A nanobody against a Cytophagales toxin

The binder covers two helices of the target, a toxin from Cytophagales, together with the strand near its N-terminus. Leucines, isoleucines and a tryptophan give this surface a hydrophobic middle, which is bordered by glutamates and aspartates.

Target sequence: MVLYQLSPAAEEDLIAIWLYLAENASEQVADNIIDELSDACQHLAQNPLTGRNRNELRKDLRSFPVSSYLIFYDIIALNHIVVRRVLHQRRDVNTILEG

Starting nanobody: QVQLQESGGGLVQAGGSLTLSCAVSGLIVRPHAVGWFRQAPGKEREFVAAIKVGSGTTYYTDSVKGRFTISRDNAKNTVFLQMNSLKPEDTAVYYCAATRILSFGDYSLPEGYSYWGQGTQVTVSS

Backbone model:
């Protein structure tokens, strides 16, 4: 059963996160962070109202923090979310999300 | 060029054992998960086992639990499937598969895997 999907932008975000951590820490650290993000995505799909409502950024968008990152997602249907972005907490999310 | 290369297949008597290997090369990022699927003649490809590369968490289809063990060696980018107590119904072409970054939260779904090997034949005689 499909619990969540990643947008193309979210996939690229995760690739960038893995590469950054592998280069600047270790491959093990990078693997562990991706696992944490994966576990969080699965949890959010099952409990989609857990994340903070972010209507100030985009209608019906939600976010959930994991380590130094924010998962931004939309609820598509019962037990189904789409992860839109995964961004570092210190980035200017208003600018990034507007395009 | 991403390549998945299976090895270790062959012919074995019922009750015997085989170890399959899947060597992953050409990926810019390490896959989040690697899985094994199998396809018997005239049947659809079915999930066998998967492992999360970071944590080592494993998943198995019910019919292989207790008989098969999936493991990984991250330094060699290789995943193994130890198959014990083999039965004739285990006869199939076994494929390894890897995610690009994440699967769809269900590691048993082939749609969550972006890269596939060519397969290795396992034949279990009665």

Residues are numbered sequentially along each chain, not by an antibody scheme. All structures and effects here come from computation, not experiment. Each mutant is compared with the parent, the best design so far.

Mutant 1. Leucine 102 to asparagine and leucine 109 to arginine, both in CDR3, are together predicted to weaken the interaction. In the parent, Leu102 rests against the target's Tyr4, Leu6, Leu14 and Ser38, and Leu109 against its Met1. The mutant cannot be placed reliably on the target. Polar side chains probably suit these largely greasy spots poorly, though neither substitution is tested alone.

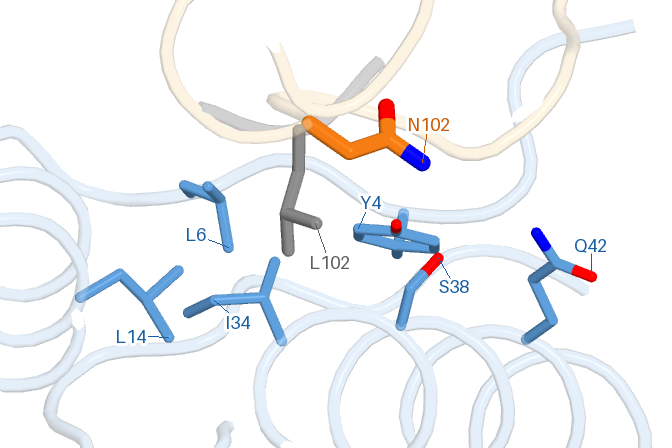
Leucine 102 to asparagine, overlaid on the parent's pose near target Tyr4, Leu6 and Leu14, with the old side chain gray, the new one orange and target residues blue. In every panel, a dashed line is a polar contact in that particular model; the description keeps to bonds found in a majority of the models.

Mutant 2. The binder bearing leucine 102 to valine is expected to stick about as well as the parent. Valine no longer reaches the target's Tyr4 but still meets Leu6, Leu14 and Ser38, so a smaller hydrophobic side chain seems sufficient. The parent is unchanged.

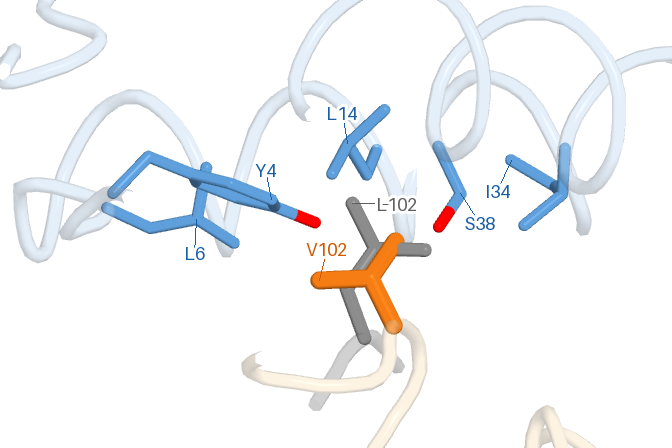
Leucine 102 to valine, beside target Tyr4, Leu6, Leu14 and Ser38.

Mutant 3. Following arginine 30 to histidine in CDR1, serine 55 to lysine in CDR2 and leucine 102 to valine, the binder is predicted to bind more tightly. His30 stays against the target's Trp18 and replaces arginine's salt bridges to Glu27 and Asp31 with hydrogen bonds. Lys55 keeps a backbone hydrogen bond to target Asp35 and adds a salt bridge to Asp39. Since Val102 alone is neutral, the gain plausibly comes from one or both of the others. All three are carried forward.

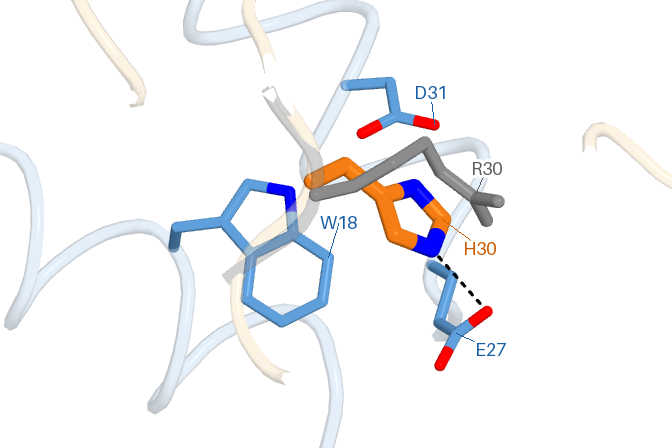
Arginine 30 to histidine, with target Trp18, Glu27 and Asp31.

Mutant 4. The thing to know about histidine 30 to tryptophan, paired with glycine 105 to glutamine in CDR3, is that the modelled interaction weakens. Gln105 gains contact with the target's Tyr4, but Trp30 holds none of histidine's contacts, and the binder's His32 and Lys55 lose contacts with target Asp35. The larger ring may fit badly beside the acids. The parent stays.

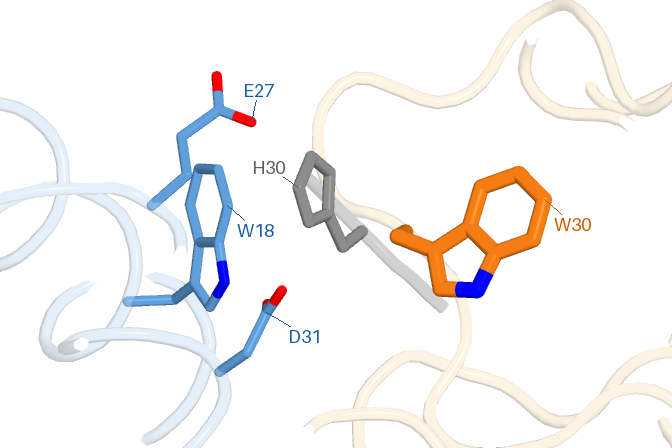
Histidine 30 to tryptophan, near target Trp18, Glu27 and Asp31.

Mutant 5. With proline 31 to leucine in CDR1, the binder is expected to stick far worse than the parent. No dependable binding pose emerges, yet Pro31 has no stable target contact to lose. Proline restricts the backbone, so it may hold the loop in a shape that presents its neighbors to the target.

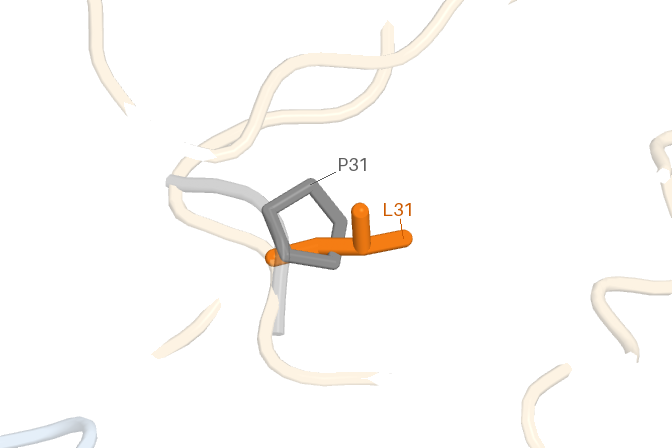
Proline 31 to leucine, with no target residue close enough to show.

Mutant 6. Following isoleucine 101 to serine, phenylalanine 104 to methionine and glycine 105 to asparagine, all in CDR3, predicted binding is far weaker. The mutant's position on the target is uncertain. In the parent, Ile101 nestles among target Leu14, Ile15, Trp18 and Ile34, whereas Phe104 leans on Gln5 and Gly105 only grazes the surface. Losing the isoleucine's hydrophobic bulk is a likely cause, but is not isolated.

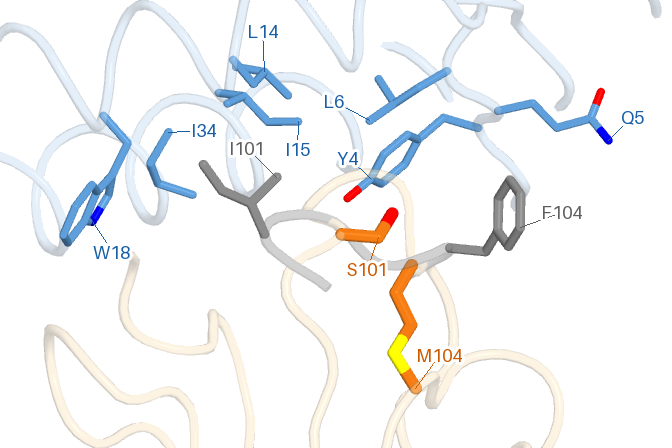
Isoleucine 101 to serine and phenylalanine 104 to methionine, overlaid on the parent's pose near target Gln5, Leu14, Ile15, Trp18 and Ile34.

Mutant 7. Phenylalanine 104 to serine leaves the computed interaction essentially alone. Serine gives up the contact with the target's Gln5 and merely brushes Val2, Leu3 and Tyr4. The aromatic ring apparently contributes little, and the parent is retained.

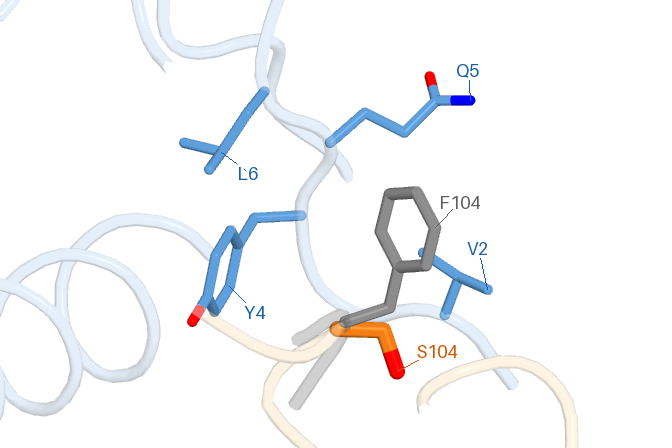
Phenylalanine 104 to serine, alongside target Val2, Tyr4 and Gln5.

Mutant 8. The binder bearing isoleucine 28 to phenylalanine in CDR1, plus arginine 100 to glutamate and isoleucine 101 to threonine in CDR3, is predicted to stick far worse. Glu100 loses the salt bridge to the target's Glu11 and brings a negative charge toward an acidic patch. Thr101 keeps only target Trp18 of isoleucine's hydrophobic partners. Phe28 finds no lasting contact, though Ile28 had little. Charge repulsion and lost packing could both contribute.

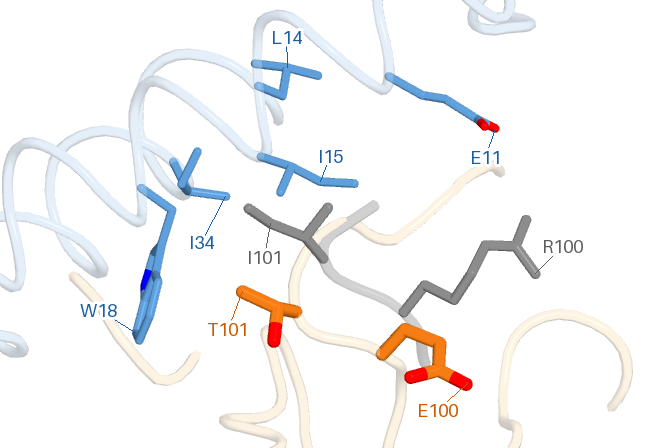
Isoleucine 101 to threonine and arginine 100 to glutamate, with target Glu11, Leu14, Ile15, Trp18 and Ile34.

Mutant 9. Following serine 103 to tryptophan in CDR3, the binder is expected to bind about as tightly as the parent. The backbone hydrogen bond to the target's Tyr4 disappears, and the large ring only skims Tyr4 and Ser38. New contacts from the binder's Ile28 and Val29 to target Leu19 and Ile15 may compensate. The substitution is not kept.

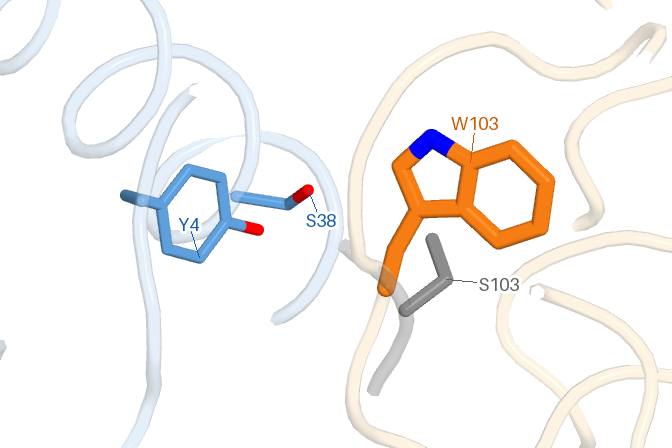
Serine 103 to tryptophan, next to target Tyr4 and Ser38.

Mutant 10. Histidine 30 to lysine, combined with valine 53 to isoleucine and glycine 54 to threonine in CDR2, weakens the predicted interaction. Despite its charge, Lys30 hardly reaches the target's Glu27 and Asp31, and it leaves Trp18. Ile53 loses valine's contact with target Asp31. Thr54 touches that residue instead, but lacks glycine's backbone hydrogen bonds to Gln28 and Asp35. Added bulk may disturb the close approach of CDR2, although the three effects cannot be separated.

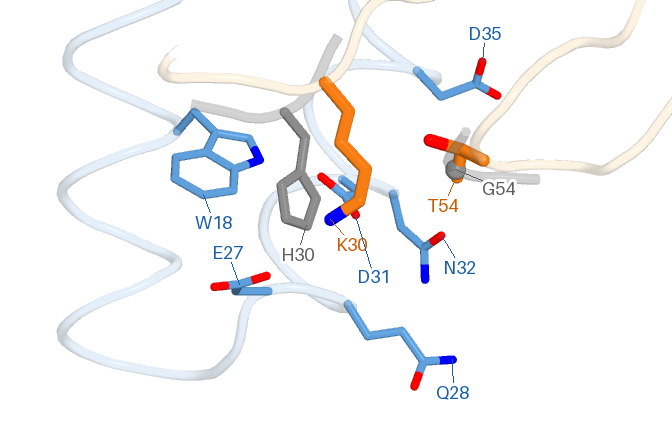
Histidine 30 to lysine and glycine 54 to threonine, near target Trp18, Glu27, Gln28, Asp31 and Asp35.

Mutant 11. Bearing lysine 52 to alanine in CDR2 and arginine 100 to lysine, the modelled binder sticks worse than the parent. Lys100 preserves the salt bridge to the target's Glu11. Ala52 is too short to pack well against target Asp35 and cannot form lysine's salt bridge to Asp39, making it the likelier source of the loss.

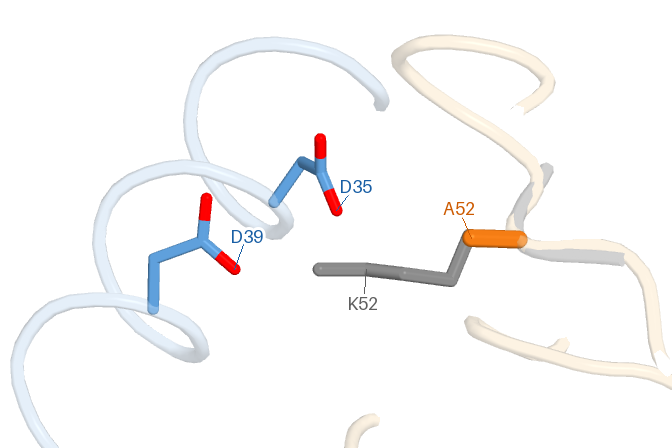
Lysine 52 to alanine, facing target Asp35 and Asp39.

Mutant 12. Following lysine 52 to leucine, isoleucine 101 to methionine and serine 103 to alanine, the binder is predicted to bind far less tightly. Leu52 loses its hold on the target's Asp35 and Asp39. Met101 keeps target Leu14, Ile15 and Ile34 but not Trp18, and Ala103 lacks the backbone hydrogen bond to Tyr4. Mutant 9 tolerates losing that bond, so suspicion falls more on positions 52 and 101.

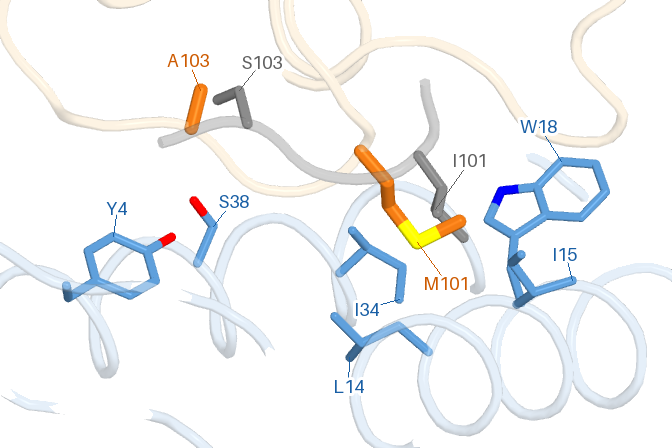
Isoleucine 101 to methionine and serine 103 to alanine, with target Tyr4, Leu14, Ile15, Trp18 and Ile34.

Mutant 13. The thing to know about serine 103 to glycine with phenylalanine 104 to asparagine is that the pair strengthens the computed interaction. Gly103 gives up its hydrogen bond to the target's Tyr4, while Asn104 leaves Gln5 and bonds with Tyr4, backbone to backbone. Glycine and asparagine both tolerate unusual backbone angles, which may let CDR3 settle along the target's strand. Both substitutions enter the parent.

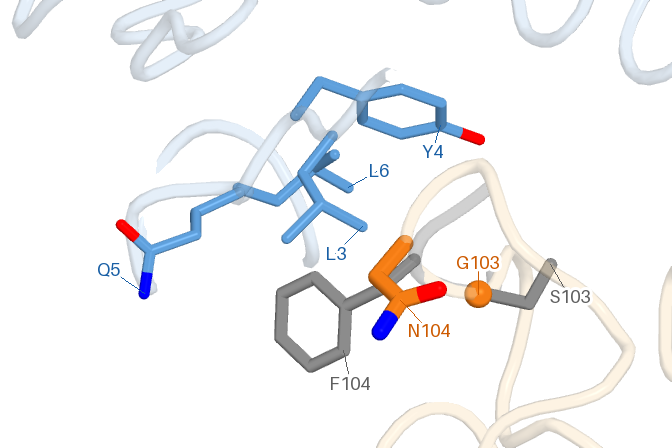
Phenylalanine 104 to asparagine and serine 103 to glycine, along target Leu3, Tyr4, Gln5 and Leu6.

Mutant 14. The binder bearing histidine 32 to lysine in CDR1 is expected to stick far worse than the parent. Lysine gains a salt bridge to the target's Asp35 but loses histidine's packing and hydrogen bond with Ser38. The binder's Asn104 and Gly105 also lose backbone hydrogen bonds to target Tyr4 and Gln42. This suggests that histidine helps seat CDR3, a role that extra charge cannot replace.

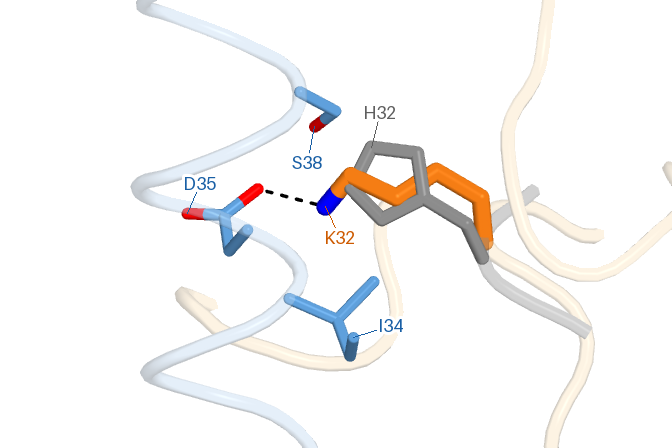
Histidine 32 to lysine, beside target Ile34, Asp35 and Ser38.

Mutant 15. Following lysine 55 to glutamate and, in CDR3, tyrosine 107 to leucine, predicted binding is far less tight. Lys55 forms salt bridges with the target's Asp35 and Asp39; glutamate forms neither, and the binder's Lys52 also loses its bridge to Asp35. Tyr107 has only a glancing contact with target Ser38 to lose, so repulsion between acids is the more plausible explanation.

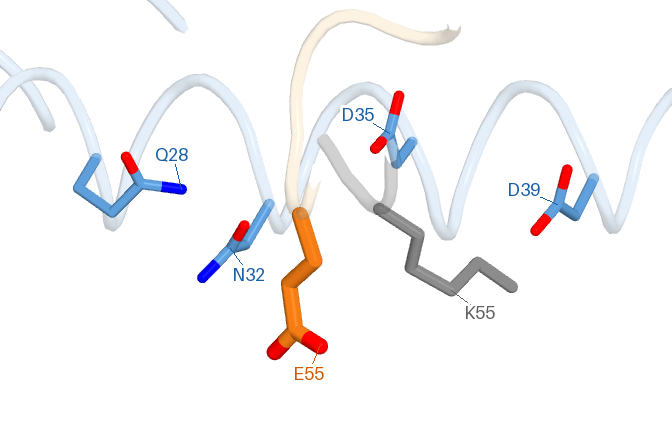
Lysine 55 to glutamate, near target Gln28, Asn32, Asp35 and Asp39.

Mutant 16. Valine 29 to tryptophan in CDR1 is predicted to strengthen the interaction. Valine touches the target's Trp18 and Leu19, whereas tryptophan lies against Ile15 and Trp18, where its broad ring probably covers more hydrophobic surface. The binder's His32 also switches its hydrogen bond from target Ser38 to Asp35. This substitution is kept.

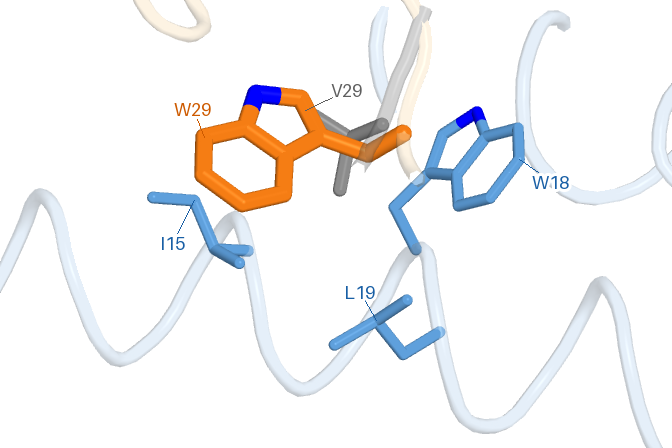
Valine 29 to tryptophan, with target Ile15, Trp18 and Leu19.

The best design is mutant 16, carrying Trp29, His30, Lys55, Val102, Gly103 and Asn104. Its interface is modelled with confidence, and it is predicted to bind far better than the starting nanobody.

Its sequence: QVQLQESGGGLVQAGGSLTLSCAVSGLIWHPHAVGWFRQAPGKEREFVAAIKVGKGTTYYTDSVKGRFTISRDNAKNTVFLQMNSLKPEDTAVYYCAATRIVGNGDYSLPEGYSYWGQGTQVTVSS

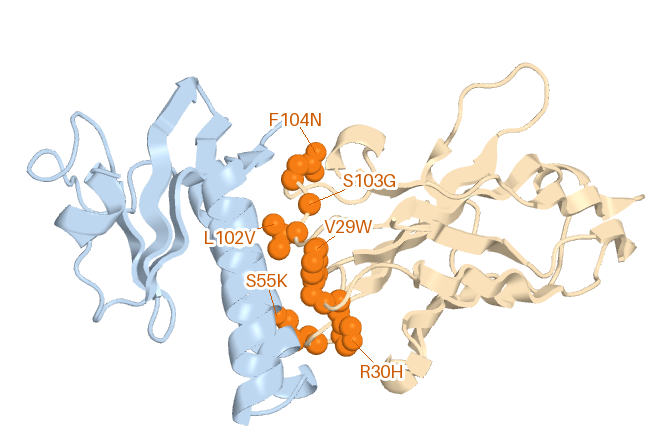
The whole final complex, with the target pale blue, the binder pale orange and side chains that differ from the start as orange spheres.

Against this target, the predictions favor hydrophobic side chains over the middle of the site: tryptophan at binder position 29, isoleucine at 101, and valine or leucine at 102. Around it they favor positive charge, with lysines at 52 and 55 facing target Asp35 and Asp39, and arginine at 100 facing Glu11 and Glu12. CDR1 fares best with histidines at 30 and 32 flanking Pro31, and CDR3 with Gly103 and Asn104, which pairs with the backbone of target Tyr4.

The clearest things to avoid, each tested alone, are leucine at 31 and lysine at 32. Mutants with several substitutions also argue, less directly, against acids at 55 or 100, polar residues at 101 or 102, an uncharged residue at 52, and tryptophan or lysine at 30.